Substitutions in a nanobody directed at a Bacillales monooxygenase

The target, an antibiotic biosynthesis monooxygenase from Bacillales, has the sequence: MIIIHAKMTIDSTKEAKFLEEMTSLLELSRAEEGNISYDLTKQTDRENEFIMLEIWKDVNAVTAHNTSAHFTAFAEKAKDYLTAPIQINLFEANKLK

The starting nanobody has the sequence: QVQLQESGGGLVQPGGSLRLSCAASGDILLIQKVGWYRQSPGKQRELVATIRSSGKTTHVYSVKGRFTISRENAKNAWYLQMNSLKPEDTGVYYCHAELTWTLESWGQGTQVTVSS

This is the structural model for those sequences.
């Protein structure tokens, strides 16, 4: 099981447009065969910071997501919203509960 | 965050061979494509060969049949086998990784010199 935390720092003047574009990404990513969860969260104490919390079945599921049309299209547009390089952390894990 | 380290460069006579290595560390699952680029003095950096995570390779016309890009998944390493080297192949060779989110990483480069 693969866990991904993708931290995004967004131009505050473009947040509404960013969230609008995110709707399609969330829906299509959750529909992928290997997706366990795909959730966008916002930091409560740091403005303009979002974290995508992702759980994937295995490495093949992560590869399929990263090459998907919905992800690659969003990632290209995201360059216009990000004010810092995206920070990505990957974990291999077993769910205990 | 992916770090790339090249090795295997050096001085070689025309017709000789070299094998360049690129070792990756960090978040290697983010890597979708690795390429070798080269830069001769006074010229722009140019593509030499690529290999995708699928294993599909490409080689530019000037090196086709002489150079072969490959990977070793167990070592997180990529190679450029360079045979039948010519003086025109002289330059600094860079490893490049294309990552998710349109991110990229470059190595520091390794010098290849082909001269008699």
């Amino acid at each position: 099981m693969i866990i991904i935390h993708a931290k995004m720092t967004i131009d505050s003047t473009k947040e509404a447009k960013f969230l609008e574009e995110m709707t399609s990404l969330l829906e299509l990513s959750r529909a992928e065969e290997g997706n366990i969860s795909y959730d966008l969260t916002k930091q409560t104490d740091r403005e303009n910071e979002f974290i995508m919390l992702e759980i994937w079945k295995d490495v093949n599921a992560v590869t399929a997501h990263n090459t998907s049309a919905h992800f690659t299209a969003f990632a290209e547009k995201a360059k216009d919203y990000l004010t810092a390089p995206i920070q990505i952390n990957l974990f291999e894990a077993n769910k205990l509960k | 965050q992916v770090q790339l380290q090249e090795s295997g460069g050096g001085l070689v006579q025309p017709g000789g061979s070299l094998r360049l290595s690129c070792a990756a560390s960090g978040d290697i699952l983010l890597i979708q494509k690795v390429g070798w680029y080269r830069q001769s003095p006074g010229k722009q950096r140019e593509l030499v060969a690529t290999i995708r995570s699928s294993g599909k390779t490409t080689h530019v016309y000037s090196v086709k049949g002489r150079f072969t890009i490959s990977r070793e998944n167990a070592k997180n390493a990529w190679y450029l086998q360079m045979n039948s080297l010519k003086p025109e192949d002289t330059g600094v060779y860079y490893c490049h990784a294309e990552l998710t989110w349109t991110l990229e990483s470059w190595g520091q480069g390794t010098q290849v010199t082909v001269s008699s």

The site spans a helical stretch of the target, from Val59 to Lys79, together with loop residue Ile86 and strand residues including Met8, Ile88, Asn89 and Leu90. Both chains are numbered sequentially, without antibody conventions. All structures and effects on binding are computed predictions, not measurements. Each round modifies the parent sequence, the best design so far.

The first round puts phenylalanine in place of both Leu30 in the nanobody's CDR1 and Leu103 in CDR3. The starting design has no reliable docked position, so neither leucine has known partners. The change is expected to reduce affinity. The variant's position is equally uncertain, leaving no contacts to explain the result.

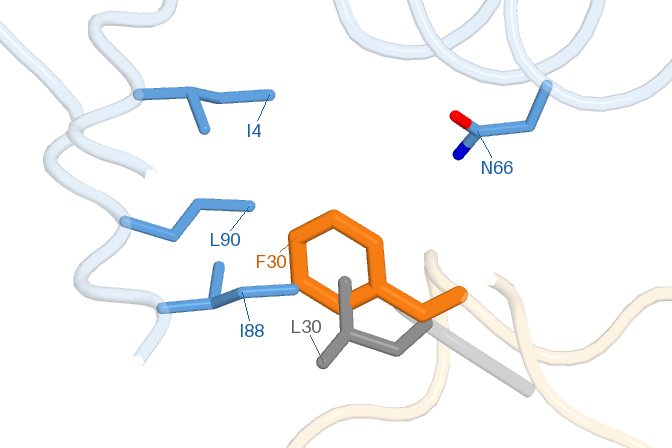
Phenylalanine in place of Leu30 near target Ile88 and Leu90, with the old side chain gray, the new one orange and target residues blue. The close-ups each come from a single predicted structure, whose polar contacts are dashed; the description keeps to bonds found in a majority of the models.

The second round tries isoleucine in place of Thr102 in CDR3, exchanging a hydroxyl for hydrocarbon. The variant is inferior by the score, and its binding mode remains undefined.

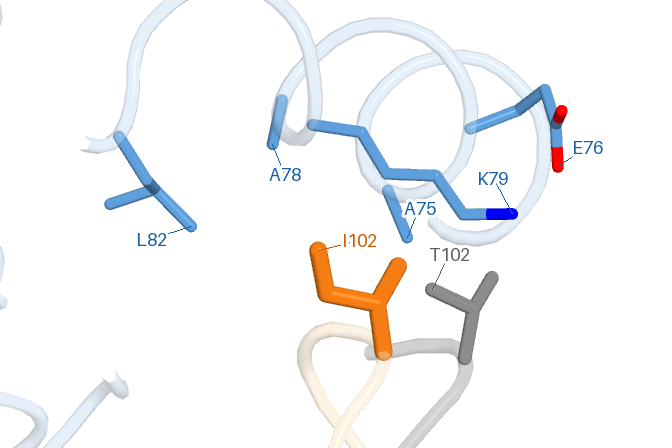
Isoleucine in place of Thr102, with target Ala75, Glu76 and Lys79.

In the third round, glutamate in place of Leu29 brings a negative charge to CDR1. By the model, this nanobody is less likely to bind, and again no dependable complex emerges.

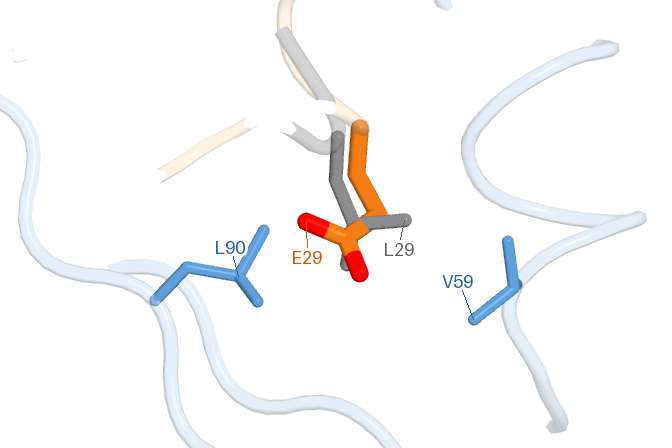
Glutamate in place of Leu29, with target Val59 and Leu90.

The fourth round combines two polar substitutions, asparagine in place of Leu29 and glutamate in place of Thr102. The pair is expected to reduce affinity, with no trustworthy structure to show why.

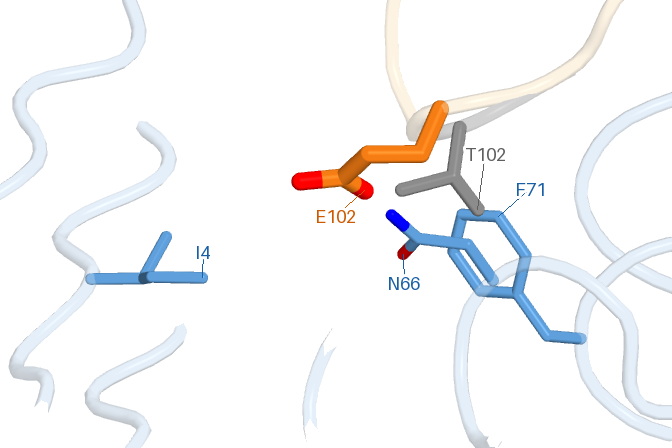
Glutamate in place of Thr102 near target Asn66 and Phe71, with the old binder superimposed on the new pose.

The fifth round puts tyrosine in place of Leu103. This too is inferior by the score and leaves the docking unresolved, so the starting design remains the parent sequence.

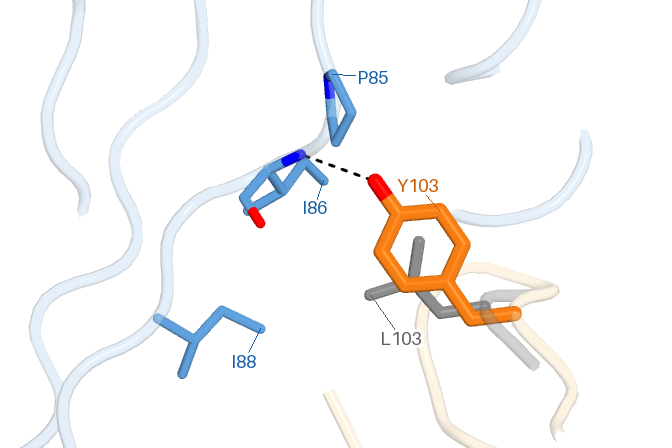
Tyrosine in place of Leu103, with target Pro85, Ile86 and Ile88.

The sixth round introduces tyrosine in place of Asp27 and threonine in place of Gln32, both CDR1 residues without assigned contacts. The pair is expected to enhance affinity greatly, and the variant becomes the parent sequence. A confident complex appears, with Tyr27 against target Asn89 and Leu90 and Thr32 against target Asn66 and Thr67. An aromatic ring plausibly suits the leucine better than a carboxylate does, and a compact threonine may fit closely beside the helix, but their contributions cannot be separated.

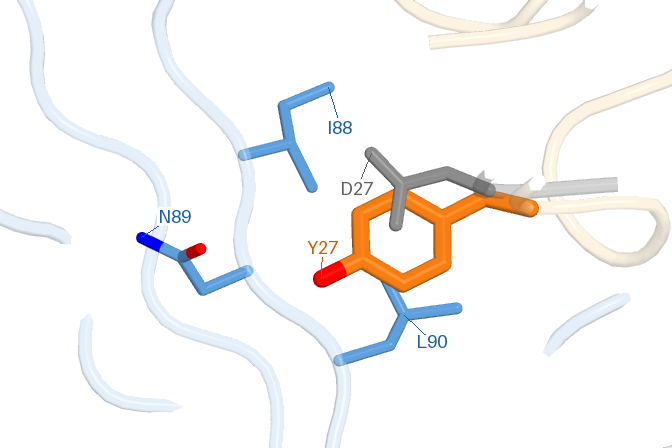
Tyrosine in place of Asp27, with target Ile88, Asn89 and Leu90.

The seventh round puts proline in place of both Leu29, which nestles against target Val59, Val62 and Leu90, and Thr102, which rests on target Ala75 and Lys79. The model finds this variant far less likely to bind and can no longer place it reliably. Proline restricts the backbone and has no amide hydrogen, so either loop may be distorted.

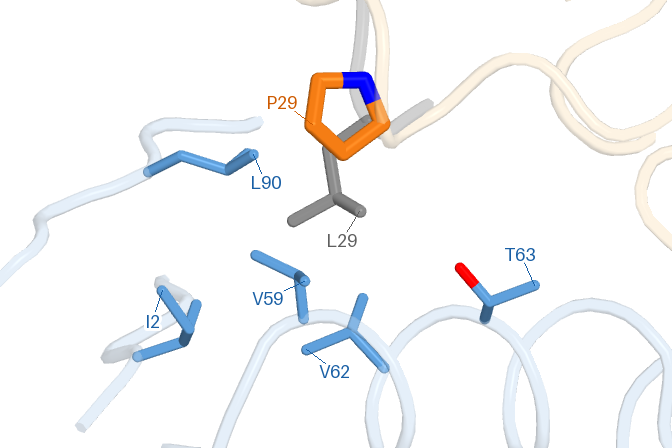
Proline in place of Leu29 near target Val59, Val62 and Leu90, superimposed on the parent's pose.

The eighth round tries glutamine in place of Leu29, at that same hydrophobic patch, and glycine in place of Thr32, beside target Asn66 and Thr67. The variant is far inferior by the score, and its docking is uncertain. A polar amide is probably a poor partner for the patch, while glycine has no side chain to offer the helix.

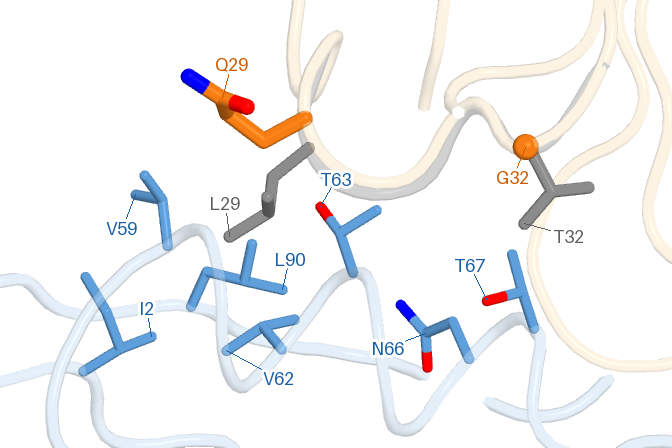
Glutamine in place of Leu29 and glycine in place of Thr32 near target Val59, Val62, Asn66 and Thr67, superimposed on the parent's pose.

The ninth round has glycine in place of Tyr27 and valine in place of Leu29, two residues that share target Leu90 as a partner. Together they are expected to reduce affinity sharply. No convincing complex remains. Valine is still hydrophobic but shorter, and with the ring also gone, CDR1 may cover too little of this surface.

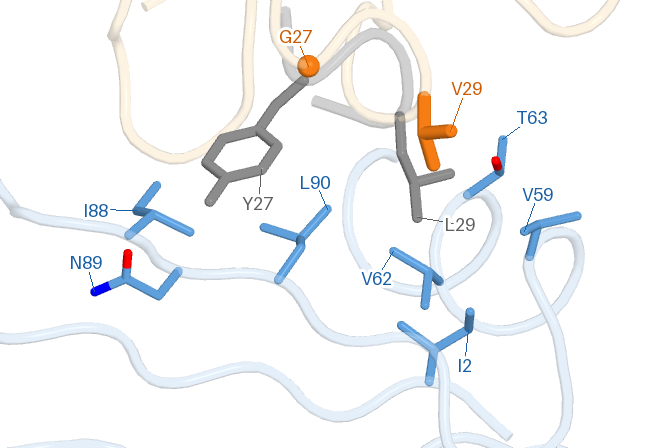
Glycine in place of Tyr27 and valine in place of Leu29 near target Val59, Asn89 and Leu90, superimposed on the parent's pose.

The tenth round puts serine in place of Thr100 and isoleucine in place of Trp101 in CDR3. Thr100 touches and hydrogen bonds to target Asn66, while Trp101 lies among target Met8, Phe71, Phe74, Ala75, Ala78, Ile86 and Ile88. The variant is much less likely to bind, by the model, and has no well-defined position. Serine retains a hydroxyl, so an underfilled tryptophan pocket is the likelier cause, though the pairing leaves this open.

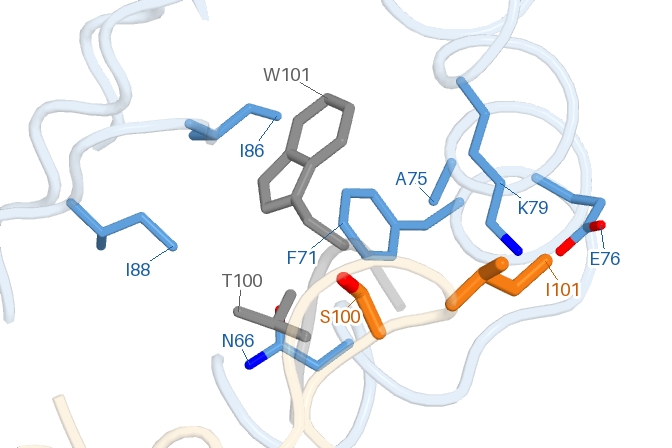
Serine in place of Thr100 and isoleucine in place of Trp101 near target Asn66, Phe71, Ile86 and Ile88, superimposed on the parent's pose.

The eleventh round brings leucine in place of Tyr27, next to target Asn89 and Leu90, and glutamate in place of Thr102, next to target Ala75 and Lys79. The result is inferior by the score. Leu27 contacts target Ile88 and Leu90, and Glu102 forms a salt bridge with Lys79 but also presses against the like-charged Glu76. Elsewhere, Thr100 gains contact with target Phe71 but loses its hydrogen bond to Asn66, and nanobody Gln1 loses one to the backbone of target Ile88. Repulsion and lost bonds may outweigh the salt bridge.

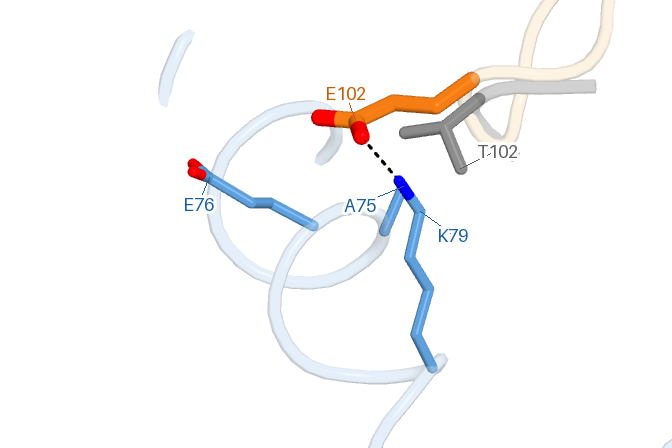
Glutamate in place of Thr102, with target Ala75, Glu76 and Lys79.

The twelfth round puts threonine in place of Arg52 and tyrosine in place of Ser54, CDR2 residues that make no consistent contact with the target. The change is expected to enhance affinity, and both substitutions enter the parent sequence. Thr52 still has no steady partner, but Tyr54 lies on target Thr63 and hydrogen bonds to the backbone of Ala64. The longer reach of tyrosine probably helps, although removing the arginine could also matter.

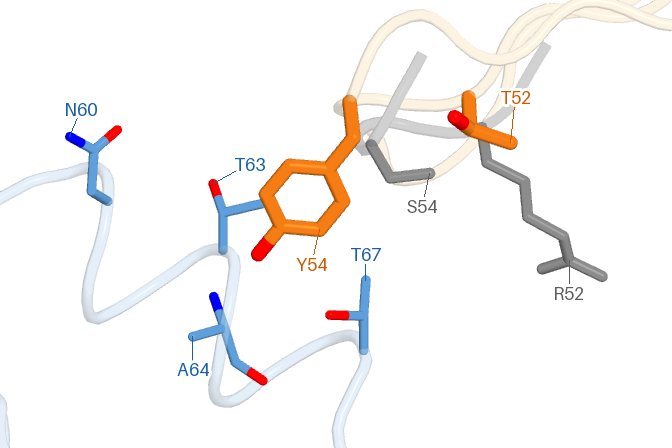
Threonine in place of Arg52 and tyrosine in place of Ser54, with target Asn60, Thr63, Ala64 and Thr67.

The thirteenth round tries tyrosine in place of Leu29, which sits on target Val59, Val62 and Leu90, and histidine in place of Tyr54, by target Thr63 and Ala64. By the model, binding becomes far less likely. Tyr29 keeps Val59 and Leu90 but loses Val62, and His54 exchanges the tyrosine's contacts for a hydrogen bond to target Thr67. A flat ring may fit the patch less well than leucine, and the new bond may not repay the lost packing.

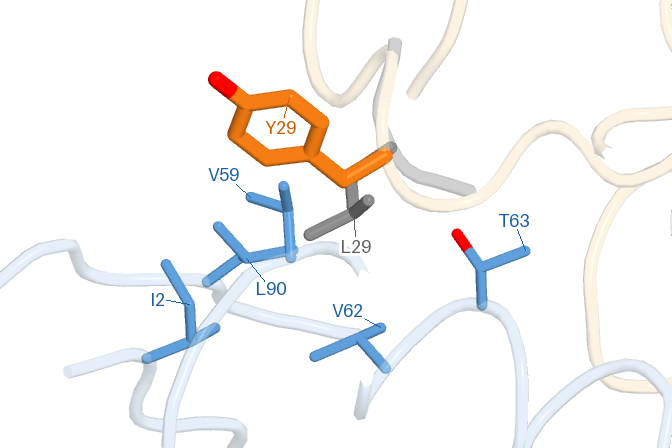
Tyrosine in place of Leu29, with target Val59, Val62 and Leu90.

The fourteenth round puts valine in place of Ser53, which only grazes target Thr63 and Thr67. The variant is superior by the score and becomes the parent sequence. Val53 settles against Thr63, although Tyr54 loses its hydrogen bond to Ala64. This substitution acts alone, and the gain probably comes from closer nonpolar packing against the threonine.

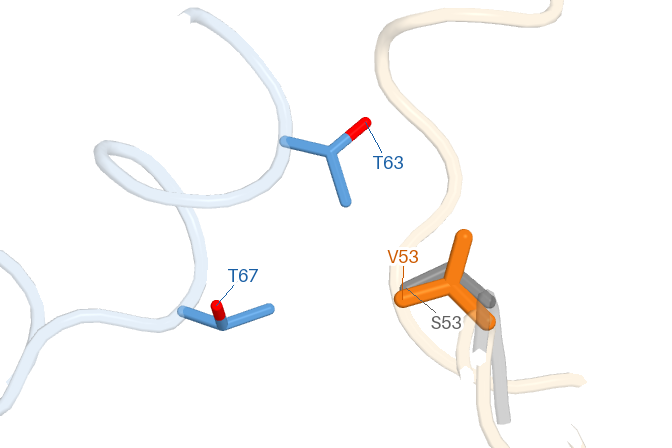
Valine in place of Ser53, with target Thr63 and Thr67.

The fifteenth round restores aspartate in place of Tyr27, the partner of target Asn89 and Leu90, and puts glycine in place of Thr102, the partner of target Ala75 and Lys79. The combination is expected to reduce affinity greatly. Asp27 retains only Leu90, and Gly102 just brushes Lys79. Thr100 again trades its hydrogen bond to target Asn66 for contact with Phe71, and Leu103 reaches target Ile86. These new contacts apparently fail to compensate for the diminished packing in both loops.

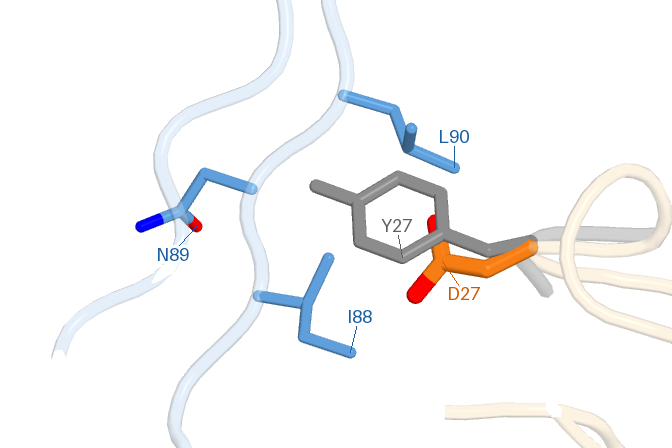
Aspartate in place of Tyr27, with target Ile88, Asn89 and Leu90.

The sixteenth round puts valine in place of Trp101, the residue enclosed by the target's hydrophobic pocket around Phe71, Phe74 and Ile88. The variant is far inferior by the score and cannot be docked with confidence. With nothing else changed, the loss belongs to this position. A small branched side chain presumably cannot span the space that the indole fills, which also fits the earlier isoleucine result.

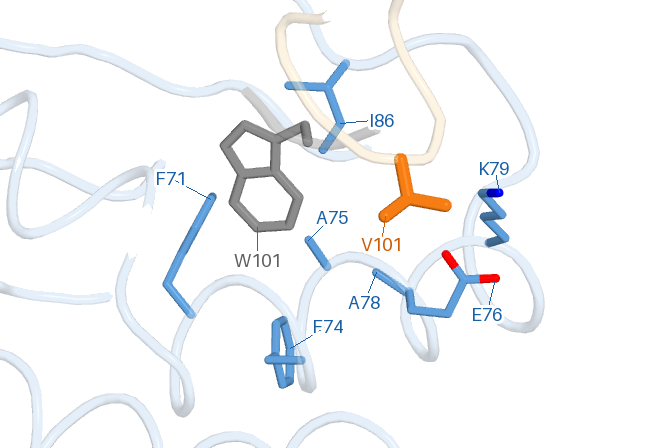
Valine in place of Trp101 near target Phe71, Phe74, Ala75 and Ile86, superimposed on the parent's pose.

The best design is that of the fourteenth round, carrying the substitutions Tyr27, Thr32, Thr52, Val53 and Tyr54. It has a confidently modelled interface and is far more likely to bind than the starting design, by the model. Its sequence is: QVQLQESGGGLVQPGGSLRLSCAASGYILLITKVGWYRQSPGKQRELVATITVYGKTTHVYSVKGRFTISRENAKNAWYLQMNSLKPEDTGVYYCHAELTWTLESWGQGTQVTVSS

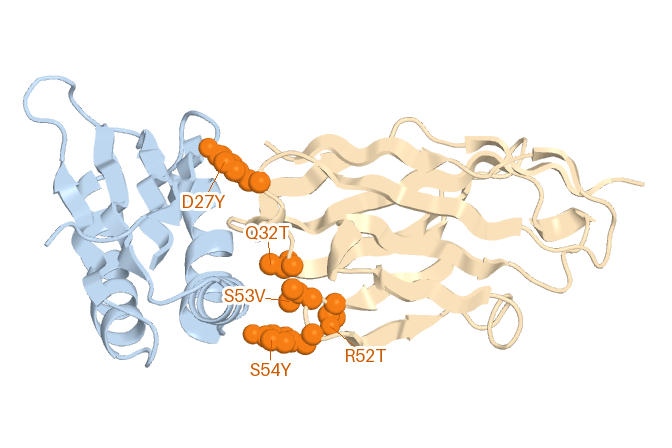
The final complex, with the target pale blue, the nanobody pale orange and side chains that differ from the start as orange spheres.

For this target, the predictions favor an interface that is largely hydrophobic and closely fitted. In CDR3 they favor tryptophan at 101 to fill the pocket between helix and strands, flanked by threonines at 100, bonding to target Asn66, and at 102, resting on target Ala75 and Lys79. In CDR1 they favor tyrosine at 27 and leucines at 29 and 30 around target Leu90, with threonine at 32 beside target Thr67. In CDR2 they favor valine at 53 and tyrosine at 54 over target Thr63.

The clearest thing to avoid is a smaller aliphatic residue at 101. On evidence mostly from paired substitutions, the predictions also disfavor removing the ring at 27, altering the shape or polarity of Leu29, introducing proline or glycine at these contact positions, and placing an acid at 102, where target Glu76 lies close to Lys79.